Engineer: The target is the putative phosphohistidine phosphatase SixA from Cyclobacteriaceae.

Its sequence is: MLYILRHGEAEMAFGAANDFNRSLTNRGIAQLERLVKILNQNMEHFDLILSSSAVRTEMTTQIVEKNANSKVEFKKELYEARPEKIMDLLLAVDDEVKSLLVIGHNPGVSTLTSTITGEPFINLNPGMLAKIELEVDSWKLLGQNTGNLLEILQ

The starting minibinder is: MEFEIGGDEPTVFYVVAPVSEEEKERVAKEAREEARKIREELGLPNLDFVLLEKKENGKPVPIDSQRI

Predicted starting complex, target first:
Amino acid sequence: MLYILRHGEAEMAFGAANDFNRSLTNRGIAQLERLVKILNQNMEHFDLILSSSAVRTEMTTQIVEKNANSKVEFKKELYEARPEKIMDLLLAVDDEVKSLLVIGHNPGVSTLTSTITGEPFINLNPGMLAKIELEVDSWKLLGQNTGNLLEILQ
Amino acid sequence: MEFEIGGDEPTVFYVVAPVSEEEKERVAKEAREEARKIREELGLPNLDFVLLEKKENGKPVPIDSQRI
């Protein structure tokens, strides 16, 4: 099972040097708290969380992994990554991982969702989670049209 | 060709007619260069760029996507 999450709404940056350090807004935190309630109601669990290391994705990760016994890895490579880079990281995931959450940035996470599911372009809003059922048995086989979009949670 | 710019993460969307695999990189490179000009004209430190191919069934699919 693959889950792709765009971080919650973040404050505006004043220049490129401050983008990495943009924090979530109060609305961003509320978006993610609502998402966590849905995840708990559905009993969703993650073996591994891969997150960008930006402040807004770190904060998103902390909210989402609350009360979860998930392994968390922060990857600078996921900061504003192109969809191809995100895919390369997914292809390297150990097959012991059965449920993976990826927390990242647009446009990479939205394009990745469309590529894997074969759906028309899906533009993920802040705090939106795509739940994808994989049609392959190994992360190294992940690619175009290798997953089914089950839900978009917000 | 369509543009959507707004919010805390400004984005430009380019929609093109179907493109052969051989032409995809050239078309993407040209569209990115136009998007960079828009970023510069607007004084933005970065701009999210998405290039979509409109398939014969009307469904847009991404062929290039990055922050510039």
């Amino acid at each position: 099972m693959l889950y792709i999450l765009r971080h919650g709404e973040a404050e505006m940056a004043f220049g490129a040097a401050n983008d990495f350090n943009r924090s979530l807004t109060n609305r961003g935190i509320a978006q993610l708290e609502r998402l966590v309630k849905i995840l708990n109601q559905n009993m969703e669990h993650f073996d591994l969380i891969l997150s960008s290391s930006a402040v807004r994705t770190e904060m998103t990760t902390q909210i989402v992994e609350k009360n979860a016994n998930s392994k968390v890895e922060f990857k600078k490579e996921l900061y504003e990554a192109r969809p191809e880079k995100i895919m390369d990281l997914l292809l390297a995931v150990d097959d012991e991982v059965k449920s993976l959450l990826v927390i990242g940035h647009n446009p990479g996470v939205s394009t990745l969702t469309s590529t894997i599911t074969g759906e028309p372009f899906i533009n993920l809003n802040p705090g939106m989670l795509a739940k994808i059922e994989l049609e392959v048995d190994s992360w190294k086989l992940l690619g175009q049209n290798t997953g089914n979009l089950l839900e978009i949670l917000q | 060709m369509e543009f959507e710019i707004g919010g805390d993460e400004p984005t430009v969307f380019y929609v093109v007619a179907p493109v052969s695999e051989e032409e995809k990189e050239r078309v993407a490179k040209e569209a990115r260069e136009e998007a960079r000009k828009i970023r510069e004209e607007l004084g933005l430190p970065n701009l999210d760029f998405v290039l979509l191919e409109k398939k014969e069934n009307g469904k847009p699919v991404p062929i290039d996507s990055q922050r510039i």

Analyst: Every structure and binding change discussed here is a computer prediction, with nothing measured at the bench.

Engineer: What does the binder replacement Q66V do to affinity for the target?

Analyst: It raises predicted affinity, so this variant becomes the incumbent, the design to beat. Q66, in the binder's fourth strand, lies against target R82 and hydrogen bonds to it. Valine gives up the bond but keeps the packing, while binder R32 comes near R82, an unpromising pairing of positive charges. Those contacts don't explain the gain, though valine's liking for strands may help.

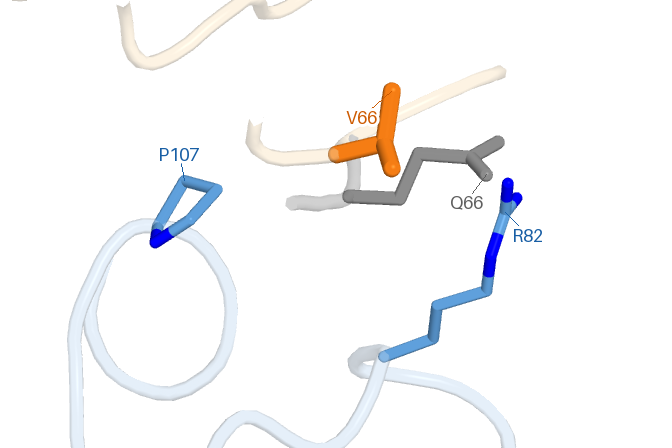
Q66V beside target R82 and P107, with the old side chain in gray, the new one in orange and target residues in blue. Only one of the repeated predictions is pictured each time, with dashes for its possible hydrogen bonds; only those that persist from model to model count as bonds in the text.

Engineer: Would F13Q count as an affinity-maturing change?

Analyst: No, predicted affinity erodes sharply, and the incumbent stays. F13, in the binder's second strand, rests against target F121 and N123. With glutamine there, no reliable bound arrangement emerges. A polar amide is probably a poor substitute for a ring against the target's phenylalanine.

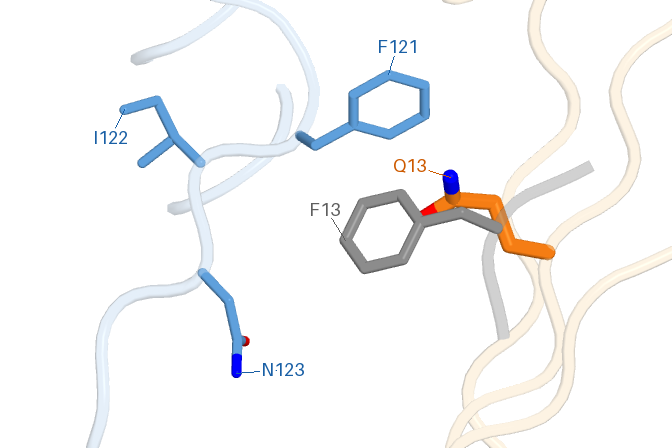
F13Q with target F121, I122 and N123.

Engineer: Is the interaction likely to be reinforced by L52F?

Analyst: Yes, the prediction is that it is, and F52 joins V66 in the incumbent. Leucine in this third-strand position already contacts target P120 and F121. Phenylalanine keeps both and reaches target S114, while binder P62 gains contact with target T115. The broader ring seems to cover this largely nonpolar patch more fully.

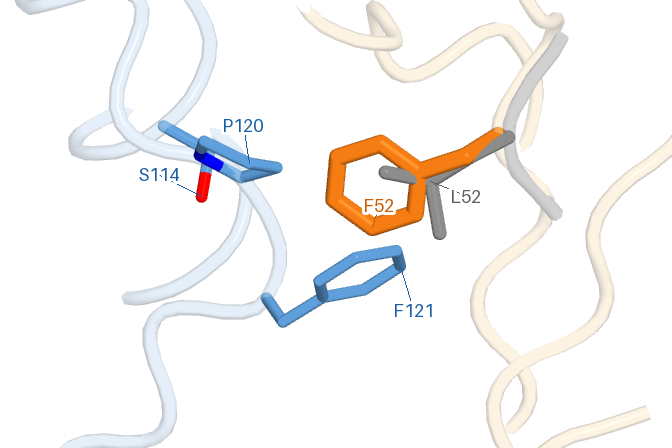
L52F with target S114, P120 and F121.

Engineer: Does V50S weaken or strengthen the binder's grip?

Analyst: It greatly weakens the modelled grip and is discarded. V50, also in the third strand, only grazes target P107 and T111, yet the serine variant has no dependable docking position. Serine is smaller, polar and less suited to strands, so the loss may reflect poorer support for the binder's sheet.

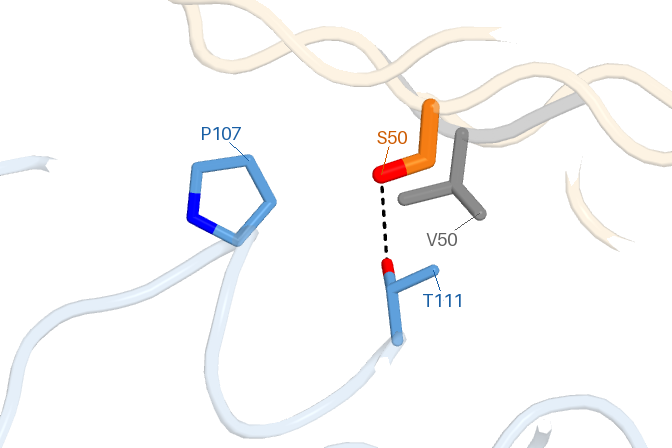
V50S with target P107 and T111.

Engineer: Is the V50M variant worth pursuing for binding?

Analyst: No, it is predicted to bind worse, so V50 stays. Methionine turns valine's glancing contact with target P107 into real packing, and binder D48 now meets target N106. More contact is no guarantee of a better design. Taken with serine, this suggests the position prefers a compact, branched, nonpolar side chain.

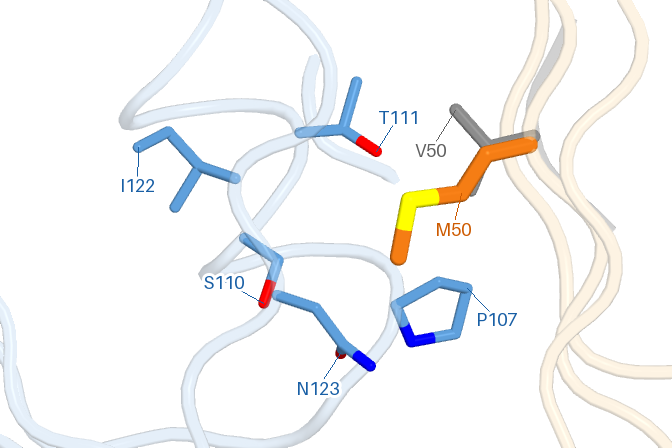
V50M with target P107, S110, T111, I122 and N123.

Engineer: What does F52A do to affinity?

Analyst: It cuts predicted affinity drastically, and we keep F52. The ring spans target S114, P120 and F121, and with just a methyl group in its place the complex can't be modelled with confidence. Phenylalanine beats leucine and alanine falls far short, which points to a need for hydrophobic bulk here.

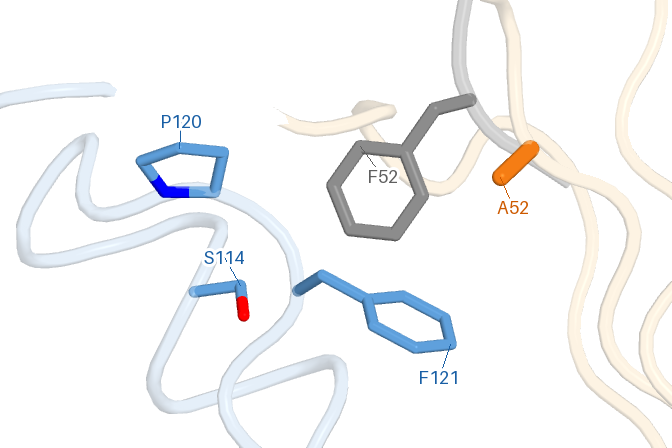
F52A with target S114, P120 and F121.

Engineer: Would F13L mature affinity?

Analyst: No, computed affinity stays about flat, and the incumbent keeps F13. Leucine retains the packing on target F121 but loses that on N123, while binder R67 gains packing against target E80. An aromatic ring therefore looks dispensable at position 13, provided a suitable hydrophobic group still meets the target's ring.

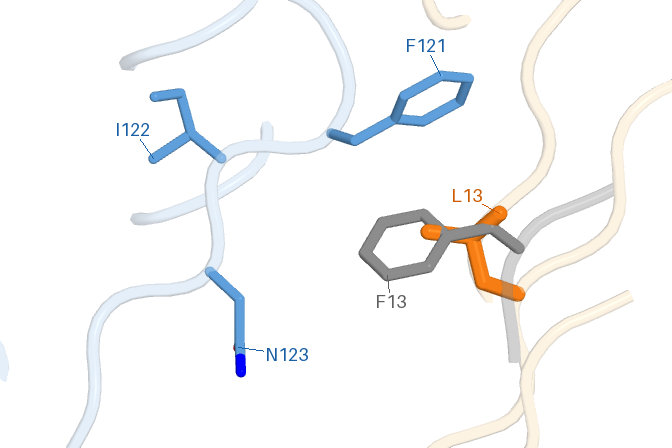
F13L with target F121, I122 and N123.

Engineer: Is S65Y likely to reinforce the interaction?

Analyst: No, it is expected to undermine it severely, so S65 remains. This fourth-strand serine nestles against target P83 and T111 and hydrogen bonds to the threonine. The tyrosine variant yields no trustworthy complex. Tyrosine has a hydroxyl too, but at the far end of a large ring that probably can't fit where serine does.

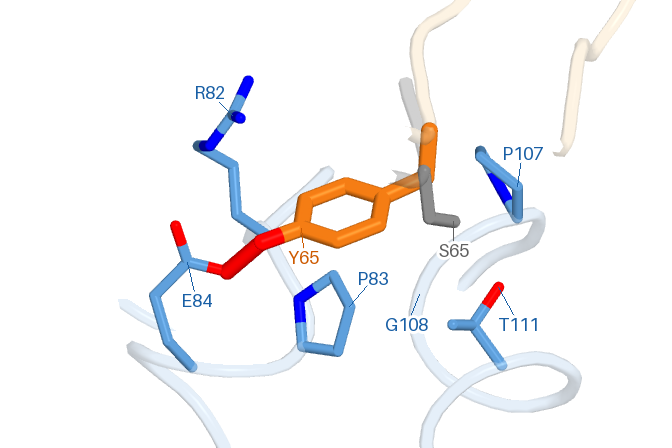
S65Y with target R82, P83, E84, P107, G108 and T111.

Engineer: Does K55R weaken or strengthen the grip?

Analyst: Neither, the predicted grip is essentially unchanged, and the replacement isn't adopted. Position 55 is in a binder loop, where neither lysine nor arginine makes lasting contact with the target. Elsewhere, binder E4 loses a hydrogen bond to target N123 at no evident cost. Keeping the same charge away from the interface plausibly changes little.

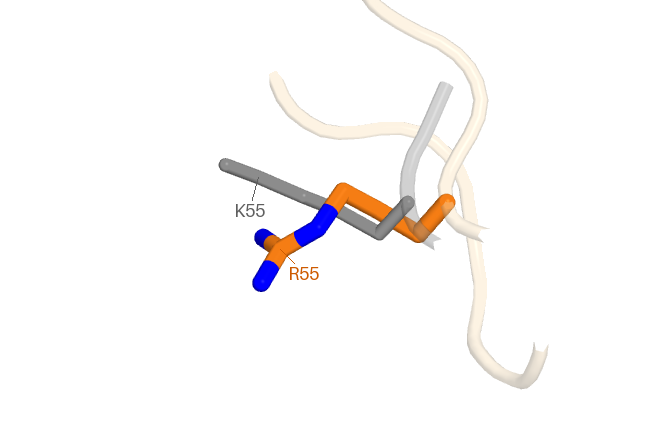
K55R, with no target residue near enough to draw.

Engineer: Is the T11I variant worth pursuing?

Analyst: No, its predicted binding is much worse, and the incumbent stands. T11, in the second strand, just brushes target N123, and with isoleucine the binder's placement becomes uncertain. Isoleucine keeps the branching but adds bulk and removes the hydroxyl. Either could matter, but so faint a contact doesn't explain so large a loss.

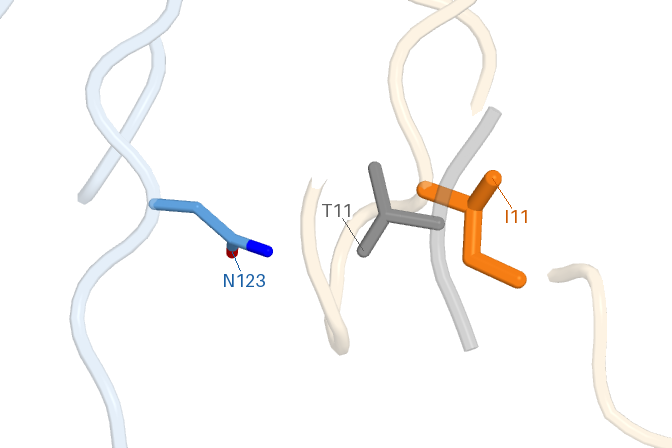
T11I near target N123, with the variant superimposed on the earlier design's pose.

Engineer: What does F13Q do to affinity now that the incumbent carries F52?

Analyst: It reduces predicted affinity again, though less severely, and is set aside. Where F13 packs against target F121 and N123, glutamine only skims F121. This time the binder does keep a definite position, perhaps because F52 helps hold the same patch. In both backgrounds, the polar side chain fares worse than the ring.

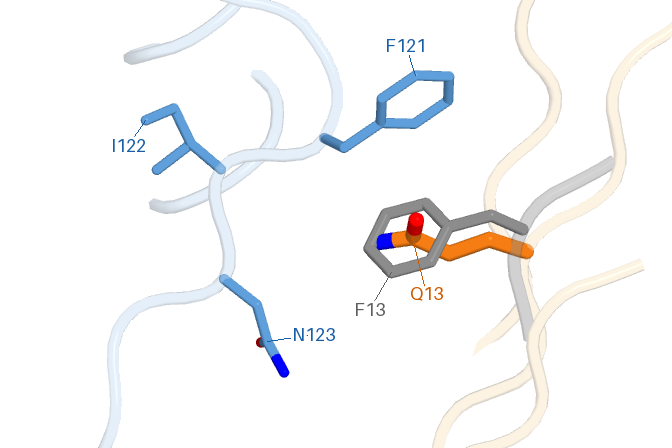
F13Q in the F52 background, with target F121, I122 and N123.

Engineer: Would E2R be considered affinity-maturing?

Analyst: Yes, it matures predicted affinity, and R2 is carried forward with V66 and F52. Glutamate in this first-strand position hardly reaches target F121, whereas arginine packs against it. Arginine's long chain and flat, positively charged tip generally suit an aromatic face. Binder R67 also stops sitting close to target R22, which may relieve some repulsion.

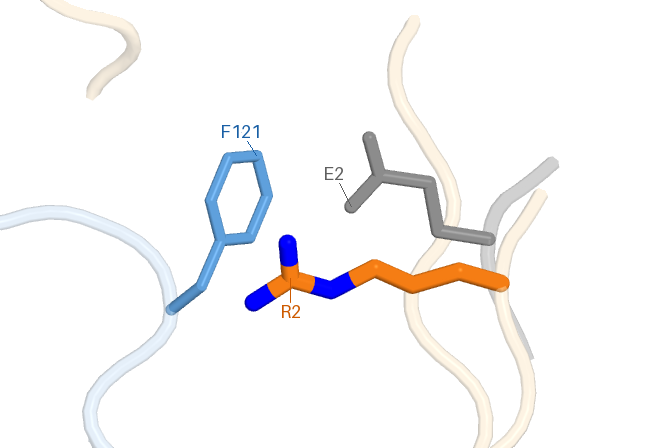
E2R with target F121.

Engineer: Is the interaction likely to be reinforced by F13M?

Analyst: No, the prediction has it undermined, so F13 is retained. Methionine contacts target F121 and N123, just as phenylalanine does, so the contacts alone don't account for the drop. Since leucine was tolerated in an earlier background, shape may matter as well as hydrophobicity, with flexible methionine offering a less settled surface.

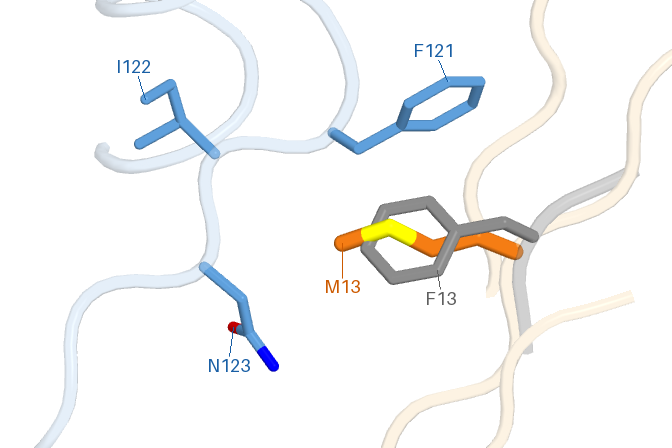
F13M with target F121, I122 and N123.

Engineer: Does R2L weaken or strengthen the grip?

Analyst: It weakens the computed grip a great deal, and R2 stays. Arginine lies against target F121, while the leucine variant finds no convincing way to dock. A greasy side chain is apparently not enough here. Reach or polarity may count, given that even the original glutamate supported a complex.

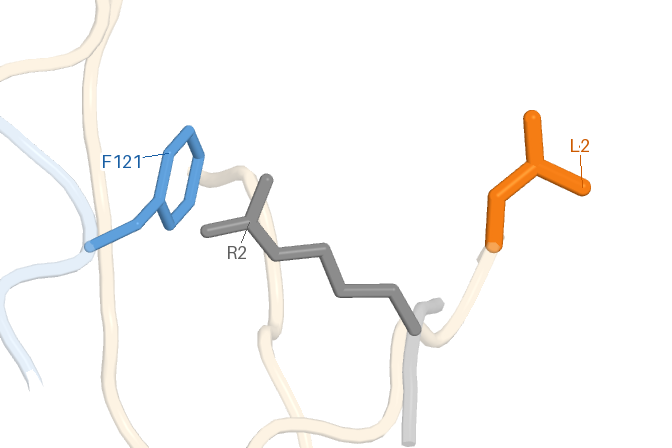
R2L near target F121, with the variant overlaid on the earlier design's pose.

Engineer: Is the D8F variant worth pursuing for binding?

Analyst: No, it is expected to bind far worse and is dropped. D8 sits in the loop between the binder's first two strands. It forms a salt bridge with target R22 in the starting design, but has no persistent target contact in the incumbent. With phenylalanine the bound geometry is unresolved, which the contacts leave unexplained. Aspartate often stabilizes turns, so the ring may disturb the loop that precedes binder E9.

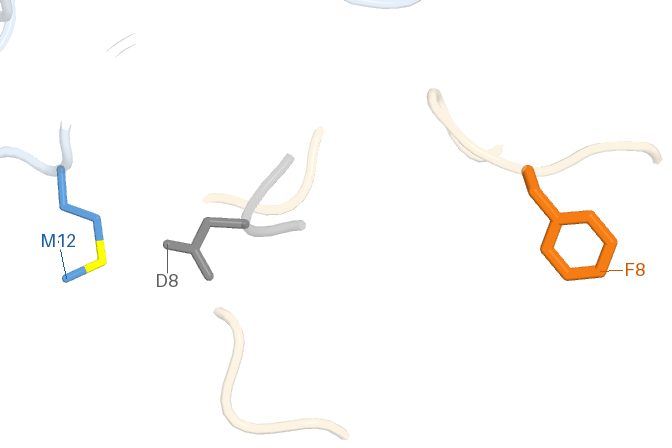
D8F near target M12, with the variant placed on the earlier design's pose.

Engineer: What does G6S do to affinity?

Analyst: It raises predicted affinity, and S6 enters the incumbent. Glycine at this first-strand position has no stable contact with the target. Serine hydrogen bonds to target R6 and N125 and to the backbone of target L124 and N125, and its own backbone also bonds to target R6. A small hydroxyl seems well matched to this polar spot, and replacing glycine may also steady the strand.

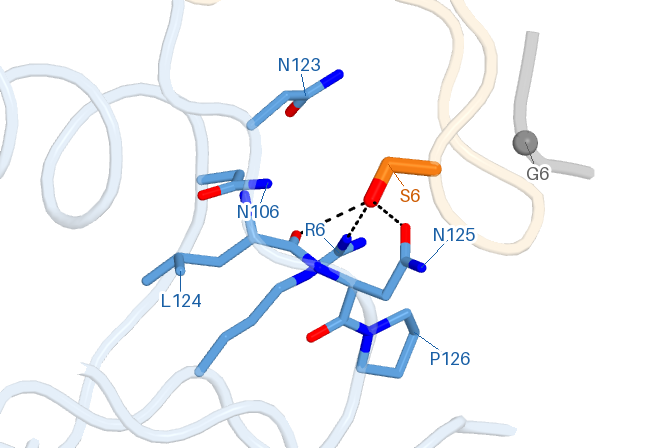
G6S with target R6, N106, N123, L124, N125 and P126.

Engineer: Would F49E be an affinity-maturing change?

Analyst: No, it erodes predicted affinity heavily, so we keep F49. This third-strand residue has no regular contact with the target, yet glutamate leaves the binder without a credible bound position. Strand side chains alternate faces, and binder D48 and V50 face the target, so F49 probably points into the binder's core. A charge there could destabilize the fold.

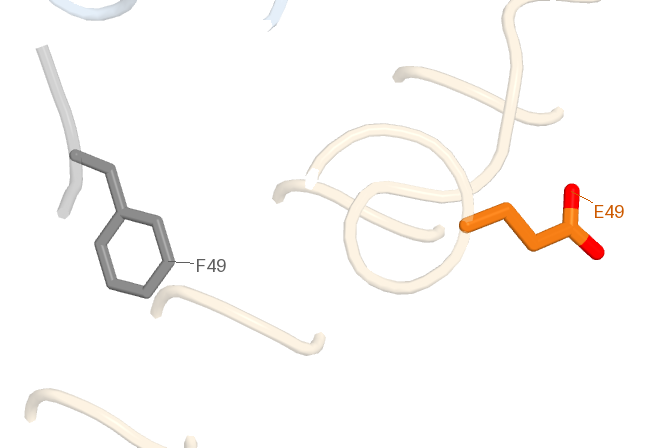
F49E, with the variant aligned to the earlier design's pose and no target residue close enough to show.

Engineer: Is the reversion V66Q likely to reinforce the interaction?

Analyst: No, the prediction leaves it much as it is, and V66 stays. Both side chains pack against target R82, and glutamine doesn't recover its original hydrogen bond. Valine's early advantage doesn't reappear, so it may depend on the rest of the design.

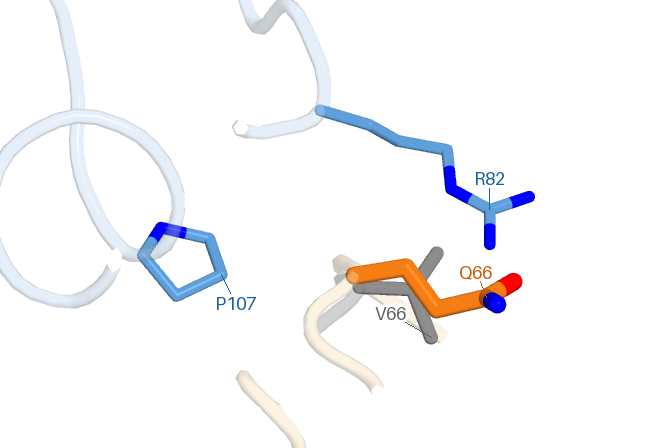
V66Q with target R82 and P107.

Engineer: Which design comes out best overall?

Analyst: The one combining E2R, G6S, L52F and Q66V. It is predicted to bind far better than the starting design, with a confidently modelled interface.

Its sequence is: MRFEISGDEPTVFYVVAPVSEEEKERVAKEAREEARKIREELGLPNLDFVLFEKKENGKPVPIDSVRI

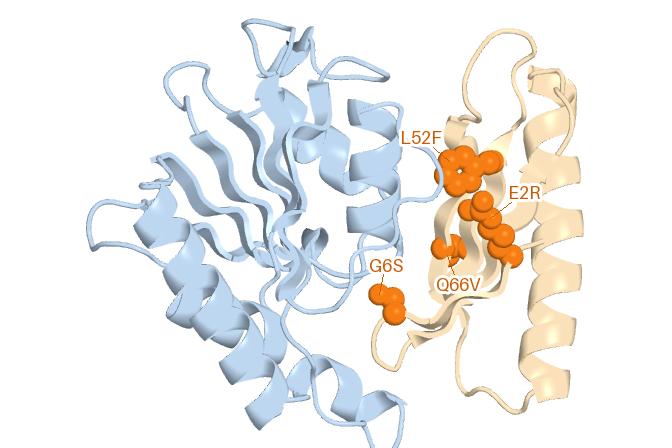
The whole final complex, with the target in pale blue, the binder in pale orange and the side chains that differ from the start as orange spheres.

Engineer: So what does this target want from a binder?

Analyst: The predictions favor thorough coverage of target F121 and its neighbors. That means a large hydrophobic ring at binder position 52, phenylalanine or possibly leucine at 13, and arginine at 2, with binder V15 also packing there. They favor small hydroxyl side chains at the polar spots, with binder S6 against target R6, L124 and N125, and binder S65 against target P83 and T111. Valine is the best of those tried at binder position 50, while 66 accepts valine or glutamine against target R82.

Salt bridges complete the modelled interface, joining binder E9 to target R6 and R22, binder K59 to target E119, and binder R67 to target E80. No variant tests those binder residues directly.

The predictions argue against shrinking binder position 52, putting a bulky ring at 65, or using glutamine or methionine at 13, serine or methionine at 50, or leucine at 2. They also favor keeping binder D8, T11 and F49, where the replacements tried are costly even though these residues have little or no contact with the target.